Interviewer: What surface does this binder cover?

Designer: It lies across several strands, their neighboring loops and the N-terminal segment of an archaeal PRC-barrel domain-containing protein. All structures and binding outcomes here are computed predictions, not measurements.

Interviewer: The target sequence is: MSDNPRASEIIEKTVVSEEHGKKYGTIDDISFVSDTGELMNLLITDTTQHLDENKLQEDRRGRSIIPFSAVRSVGDFVIVTEDDIM

The starting 76-residue minibinder is: SLEEKEERVVSAYYNYFYNYLKGKLSEEQAKEVALKGGRLNLEYYKENGIDYDAEPSLRVAAAVEDEVDELVEELQ

The two are predicted to dock like this:
């Protein structure tokens, strides 16, 4: 069964790529869909050049957007797959 | 109306907490605790002057997680 992670397990964690161990930045917040409660986007601050070169869309506050579907695991770091970060 | 906006806030955080709690609690208990969580988040909005039309966020849900966890512990 799909479970939402606890918010405190994700917020402020560092995002790293699964494929190459690239540090992307820090999760400032996560948006979710009002009607379903499903997690939608990671909102990233303190981005590194590794993430900046991808030219991702940003929200109104200038935070880079990574879809939550890119997340592969949550631990001390939040691991994302590079193929899904667009 | 204000009542409709408040209901939308409660509903959004209810849905988040329900997804978090299902699989940890019975269906009936998950719904009960999730509704209390949604109401706690509405009170957080009021206390902090958050725009009721703002998109829901996990930072706001996180602000009441300890209280939600206490409710879960009371059921176990």
């Amino acid at each position: 069964m799909s479970d939402n992670p606890r918010a405190s397990e994700i917020i402020e964690k560092t995002v790293v790529s699964e494929e190459h161990g690239k540090k992307y930045g820090t999760i400032d917040d996560i948006s979710f869909v009002s009607d379903t409660g499903e997690l939608m986007n990671l909102l990233i601050t303190d981005t590194t050049q590794h993430l900046d070169e991808n030219k991702l869309q940003e929200d109104r506050r200038g935070r880079s957007i990574i879809p939550f579907s890119a997340v592969r695991s949550v631990g001390d770091f939040v691991i994302v797959t590079e193929d899904d970060i667009m | 109306s204000l009542e409709e906006k408040e209901e939308r806030v409660v509903s959004a955080y209810y849905n988040y907490f329900y997804n978090y709690l299902k699989g940890k609690l019975s269906e009936e208990q998950a719904k009960e605790v999730a509704l209390k969580g949604g109401r706690l988040n509405l009170e957080y909005y009021k206390e902090n002057g958050i725009d009721y039309d703002a998109e829901p966020s996990l930072r706001v849900a996180a602000a009441v997680e300890d209280e939600v966890d206490e409710l879960v512990e009371e059921l176990q």

The first candidate makes two changes in binder helix 1, Y13R and N15Q. Y13 rests on target F32, while N15 touches target T36 and hydrogen-bonds to the S34 and D35 backbone. True or false: it binds about as well as the start?

Designer: False; predicted binding is far worse. The F32 and T36 contacts remain, but Q15 makes neither hydrogen bond. Either change could be responsible.

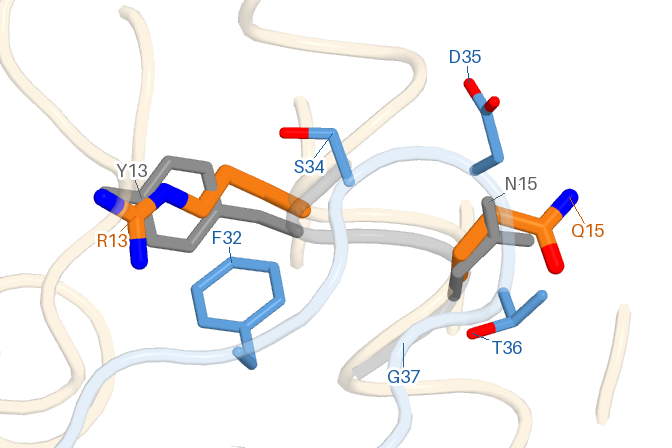
N15Q and Y13R near target F32 and S34 to G37, with old side chains gray, new ones orange and target residues blue. The close-ups each come from a single predicted structure, whose polar contacts are dashed; the text follows the consensus of the predictions, so the two can differ.

Interviewer: Back at the start, Y13 meets target F32, and A62 in helix 3 grazes target A7. Should we expect improvement from Y13M with A62I?

Designer: No, expect a steep decline. M13 still meets F32, and I62 contacts target A7 and I11, but binder Y20 leaves target N4. Losing the ring or adding bulk may disturb the fit.

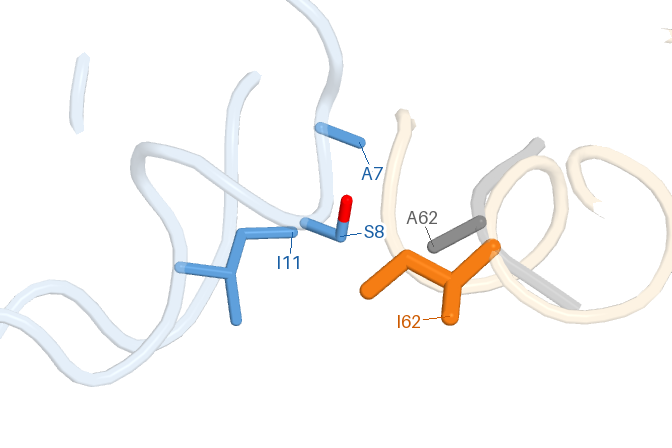
A62I beside target A7, S8 and I11.

Interviewer: Binder Y16 touches target N4, F32 and L39 and bonds to the P5 and A7 backbone; binder loop residue P56 touches F32. Does Y16F with P56S damage the interface?

Designer: No, predicted binding holds. F16 keeps only F32 and L39, while S56 adds hydrogen bonds to target S34 and the F32 backbone, perhaps compensating. Ties are not carried forward.

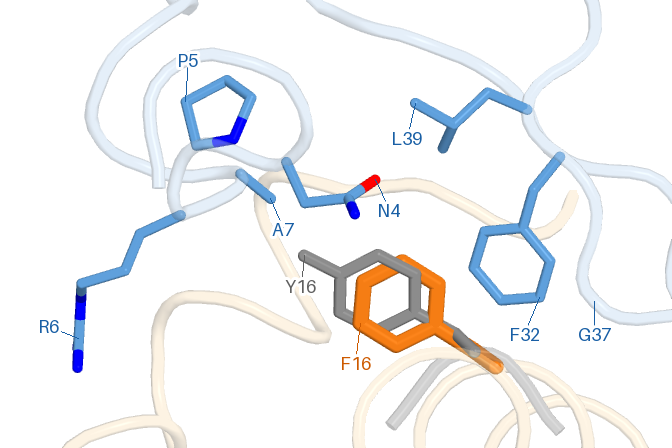
Y16F among target N4, P5, A7, F32 and L39.

Interviewer: In helix 3, L58 nestles among target A7, I30, F32 and L39, and R59 forms salt bridges with target E12 and D28. Is L58K with R59N an improvement?

Designer: No, a large predicted step backward. The pose is too uncertain to assign contacts, but burying a charged lysine in that hydrophobic pocket is plausibly costly.

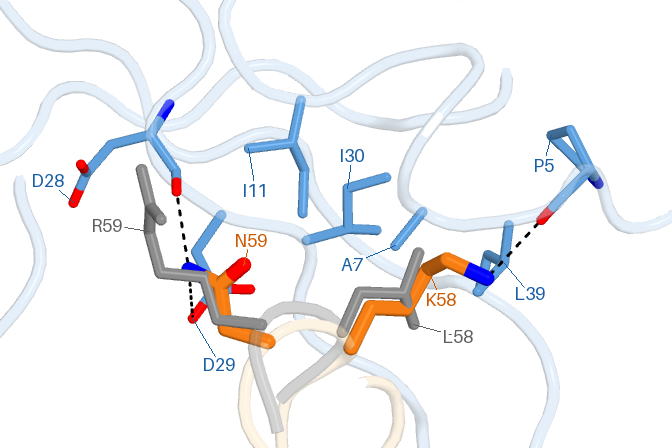
L58K and R59N with target A7, D28, D29, I30 and L39.

Interviewer: Binder loop residue E55 has no stable partner. E65 in helix 3 pairs with target R6 and hydrogen-bonds to A7 and S8. How would binding shift with E55M and E65D?

Designer: It is predicted to strengthen, making this the best design so far. M55 lies against target M40, D65 keeps the R6 salt bridge, and binder P56 gains a backbone bond with target F32, though some other hydrogen bonds disappear. Neither change can take sole credit.

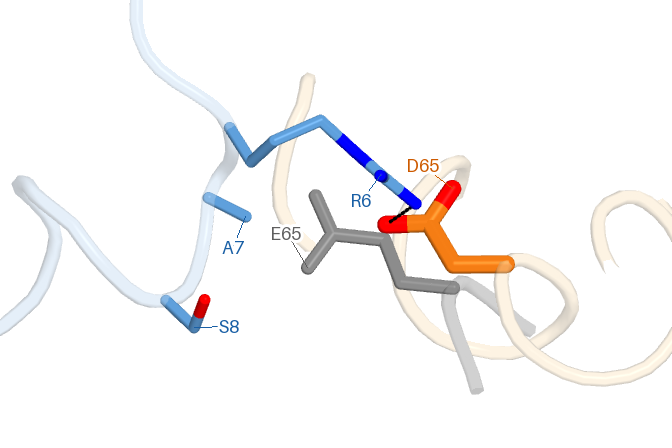
E65D beside target R6, A7 and S8.

Interviewer: Now D65 pairs with target R6, and A62 still grazes target A7. Is A62V with D65Q stronger or weaker?

Designer: Weaker, as modelled. V62 contacts A7, and Q65 touches R6 without a salt bridge. Losing that charge attraction may matter, as may the bulkier valine.

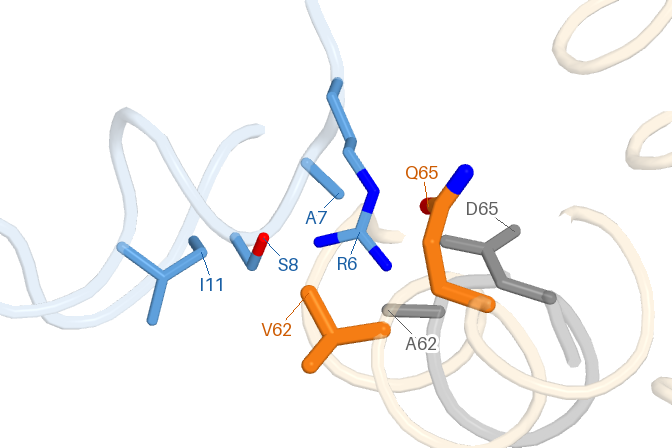
D65Q and A62V near target R6, A7, S8 and I11.

Interviewer: Binder loop residue S57 hydrogen-bonds to target D29; L75 in helix 3 has no lasting target contact. True or false: S57T with L75A binds about like the best design so far?

Designer: False; predicted binding improves, and both changes stay. T57 keeps the bond and also presses against D29, perhaps through its extra methyl group, though L75A may contribute. Binder K24 gains a salt bridge with target D3.

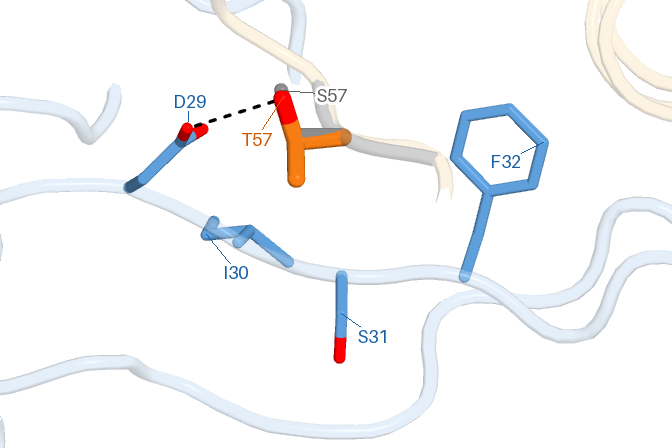
S57T alongside target D29 to F32.

Interviewer: In that design, M55 touches target S31 and M40, and T57 holds target D29. Should M55E with T57N help?

Designer: No, expect no meaningful difference. E55 touches the same pair, and N57 contacts D29 without the hydrogen bond. Methionine therefore seems dispensable here.

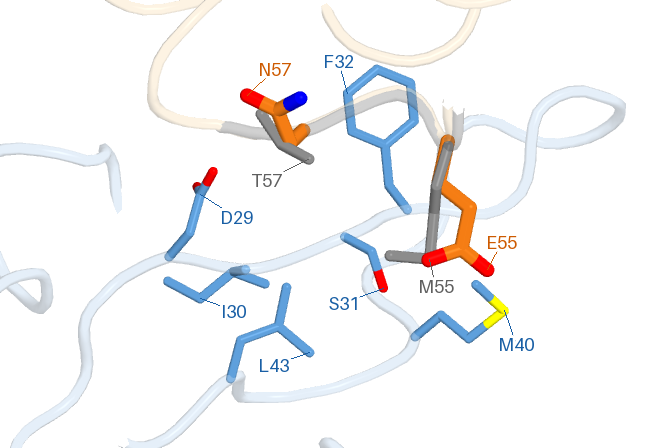
T57N and M55E with target D29, S31 and M40.

Interviewer: Does Y13R with N15D damage the interface, given that Y13 touches target F32 and N15 holds target S34 to T36?

Designer: Yes, predicted binding suffers badly. Neither new residue keeps a stable contact, and binder N19 loses its bonds to target T36 and G37. Charged groups may suit this patch poorly.

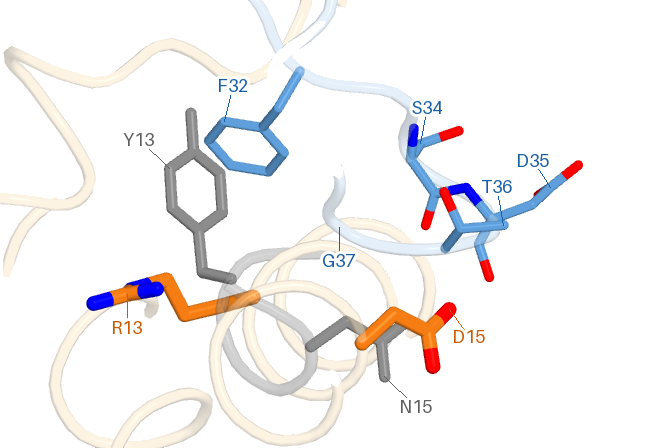
N15D and Y13R near target F32 and S34 to G37.

Interviewer: Binder loop residue D51 has no regular partner, while L58 fills the target's hydrophobic pocket. Is D51E with L58W an improvement?

Designer: No, a major predicted setback. E51 pairs with target R60, but W58 lies against target A7, S8 and I11, giving up F32 and L39. Its backbone bonds survive, suggesting that the ring is too large for the pocket.

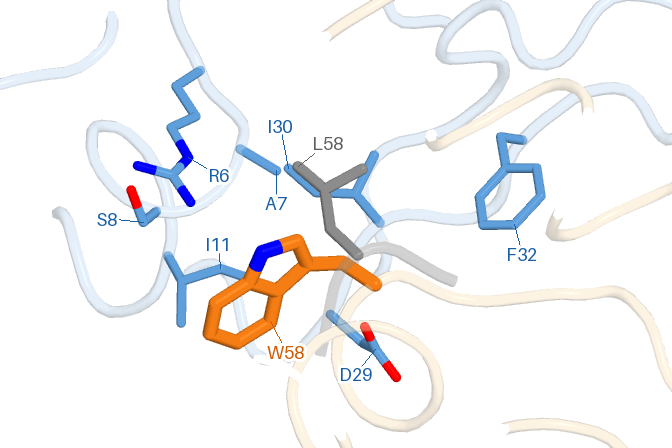
L58W among target A7, S8, I11, I30 and F32.

Interviewer: In the binder's loops, K24 pairs with target D3 and T57 bonds to target D29. How would K24R with T57H shift binding?

Designer: It is expected to weaken sharply. R24 loses D3, and H57 spreads over target D29, I30 and S31 without the hydrogen bond. Asparagine lacks that bond too and is tolerated, so histidine's bulk or the lost salt bridge seems a likelier cause.

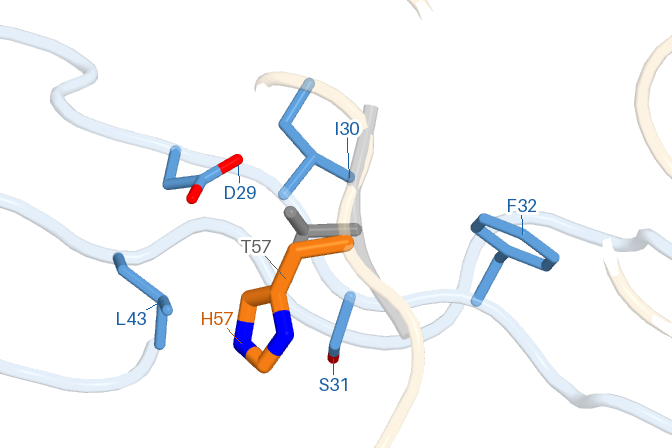
T57H alongside target D29, I30 and S31.

Interviewer: Neither F17 in helix 1 nor V64 in helix 3 consistently reaches the target. Is F17W with V64I stronger or weaker?

Designer: Stronger in the prediction, and both carry forward. W17 reaches target R6, and binder Y16 gains contacts with target N4 and P5. The larger ring may steady that segment, while I64, still off the interface, could act indirectly.

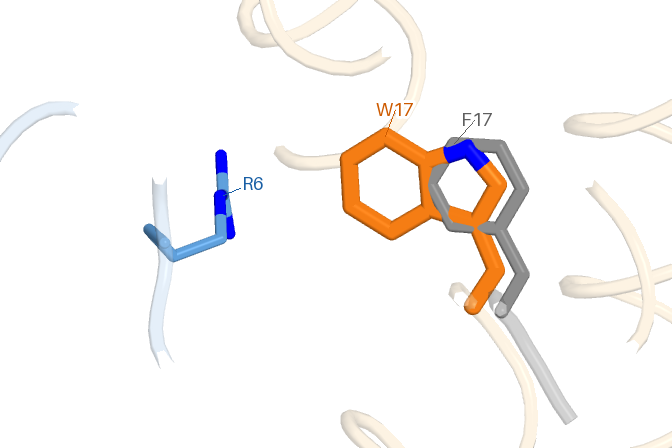
F17W beside target R6.

Interviewer: In helix 1, A12 touches target S34, and N19 bonds to the backbone of target N4, T36 and G37. True or false: A12L with N19D leaves binding about equal?

Designer: False; it is modelled as far worse. D19 loses T36 and G37 and sits near target D3, which probably repels it. L12 reaches target F32, possibly crowding out binder Y13, which loses that contact.

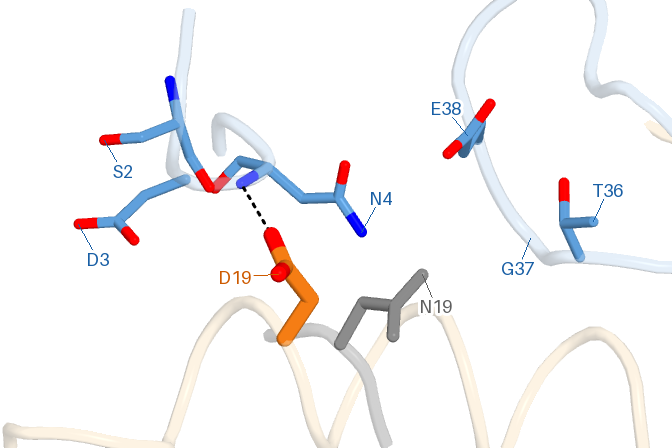
N19D among target D3, N4, T36 and G37.

Interviewer: Binder loop residue K22 brushes target S2 and D3, and D65 pairs with target R6. Should K22Y with D65P improve things?

Designer: No, expect a large decline. Y22 meets target M1, P65 loses R6, and the binder shifts position. Proline removes the charge and may also distort helix 3.

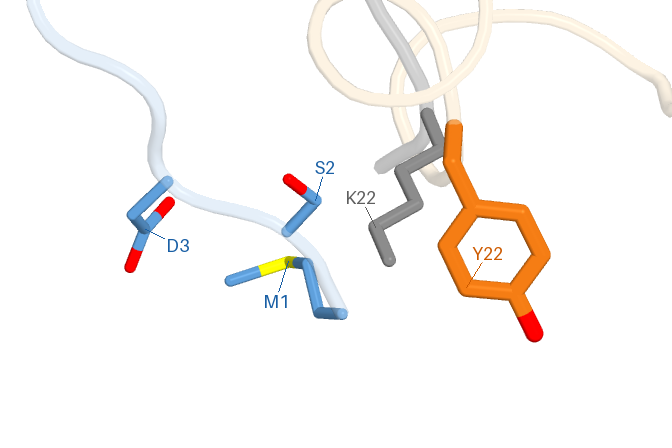
K22Y near target M1, S2 and D3.

Interviewer: N19 links target N4 with T36 and G37, and T57 leans on target D29. Does N19D with T57S harm the interface?

Designer: Yes, predicted binding suffers. D19 holds N4 but neither T36 nor G37, and S57 keeps only its hydrogen bond. Aspartate's side chain cannot donate hydrogen bonds as asparagine's does, which may explain part of the loss.

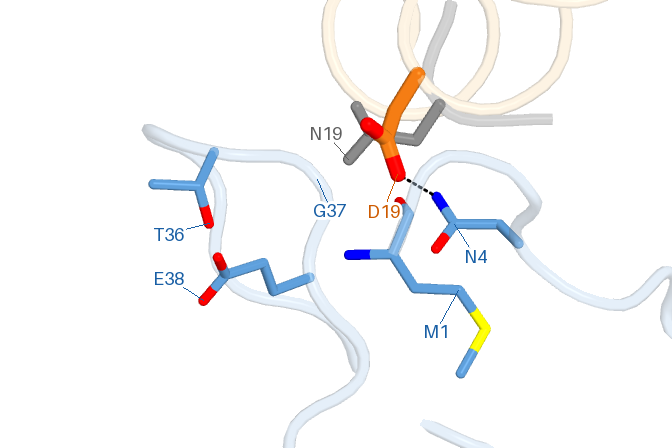
N19D with target N4, T36, G37 and E38.

Interviewer: A12 sits on target S34 and Y13 on target F32. Does A12S with Y13D beat the best design so far?

Designer: No, it is predicted to fall far behind. S12 keeps S34, but D13 hardly reaches F32, and binder Y16 loses target N4 and P5. A small acid probably covers phenylalanine poorly.

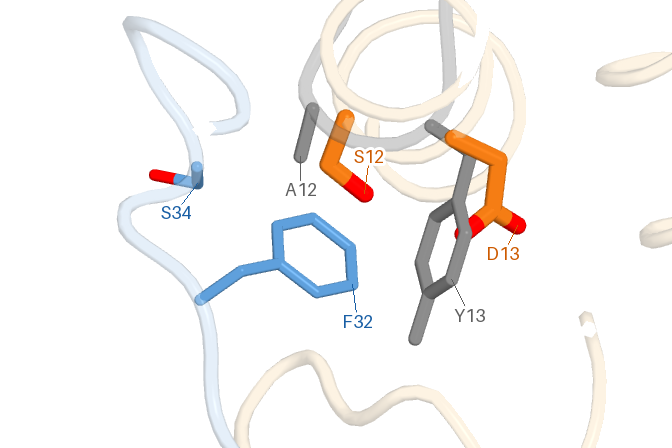
A12S and Y13D beside target F32 and S34.

Interviewer: How would binding shift with Y13F and N15M, where the tyrosine meets target F32 and the asparagine holds target S34 to T36?

Designer: It is predicted to weaken. F13 keeps F32, and M15 touches only T36. The decline is milder than in other candidates replacing Y13, hinting that an aromatic ring helps.

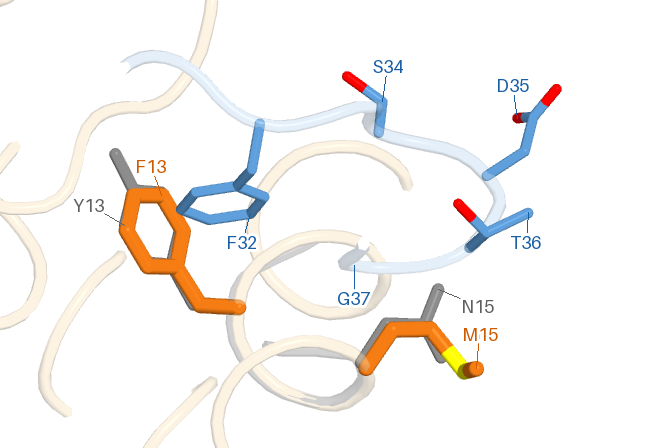
N15M and Y13F near target F32 and S34 to G37.

Interviewer: M55 rests on target M40 and D65 pairs with target R6. Is M55A with D65Y stronger or weaker?

Designer: Much weaker, by prediction. A55 only skims target S31, and Y65 touches R6 while binder W17 loses it. The missing acid is again a suspect, alongside reduced loop packing.

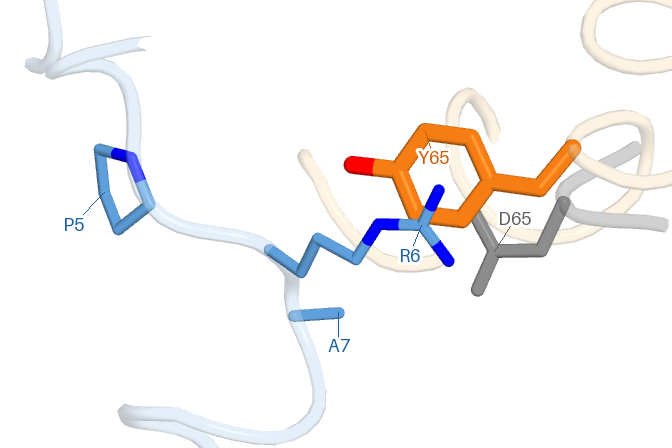
D65Y beside target P5, R6 and A7.

Interviewer: N15 bonds to target S34 and D35, and R59 pairs with target E12 and D28. True or false: N15F with R59N binds about like the best design so far?

Designer: True, as predicted. F15 lies on target D35 and T36, while N59 hydrogen-bonds to target D29 and the D28 backbone. These may offset the lost bonds, so neither original residue appears essential.

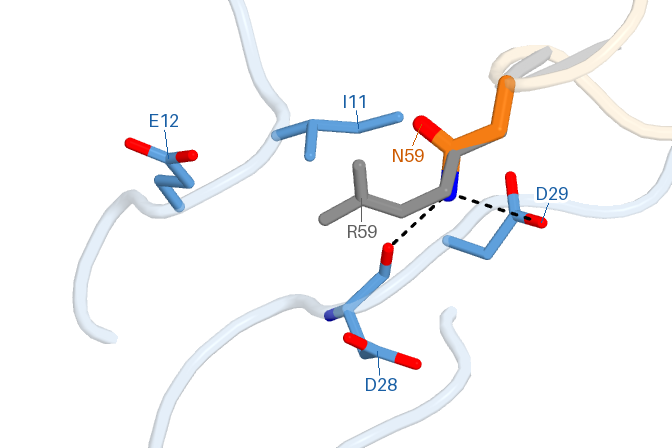
R59N among target I11, E12, D28 and D29.

Interviewer: Which design comes out best overall?

Designer: The one carrying F17W, E55M, S57T, V64I, E65D and L75A, predicted to bind far better than the start: SLEEKEERVVSAYYNYWYNYLKGKLSEEQAKEVALKGGRLNLEYYKENGIDYDAMPTLRVAAAIDDEVDELVEEAQ

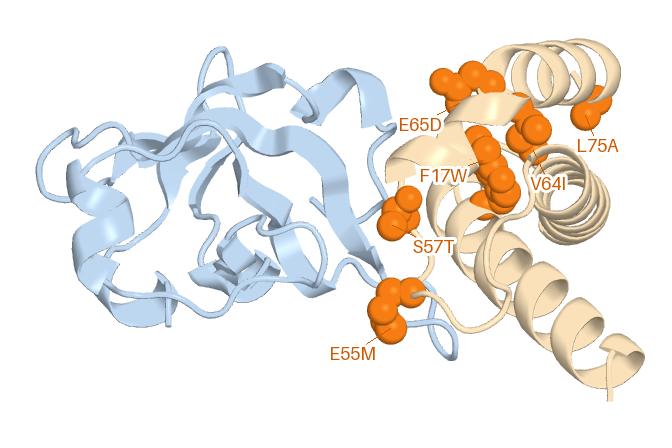
The final complex, with the target pale blue, the binder pale orange and side chains differing from the start as orange spheres.

Interviewer: What does this target want from a binder?

Designer: Because changes come in pairs, individual preferences are inferences. The predictions favor leucine at binder position 58 in the hydrophobic pocket, preceded by a compact polar residue, particularly threonine, against target D29. In helix 1 they favor a small residue at 12, tyrosine at 13 and an aromatic at 16 around target F32, with asparagine at 19 linking target N4 to T36 and G37. Around target R6 they favor an acid at 65 and tryptophan at 17, joined by binder Y20 and D69.

Binder positions 15, 55 and 59 accept some alternatives. The predictions disfavor lysine or tryptophan at 58, histidine at 57, aspartate at 19, larger residues at 62, and losing either the ring at 13 or the negative charge at 65.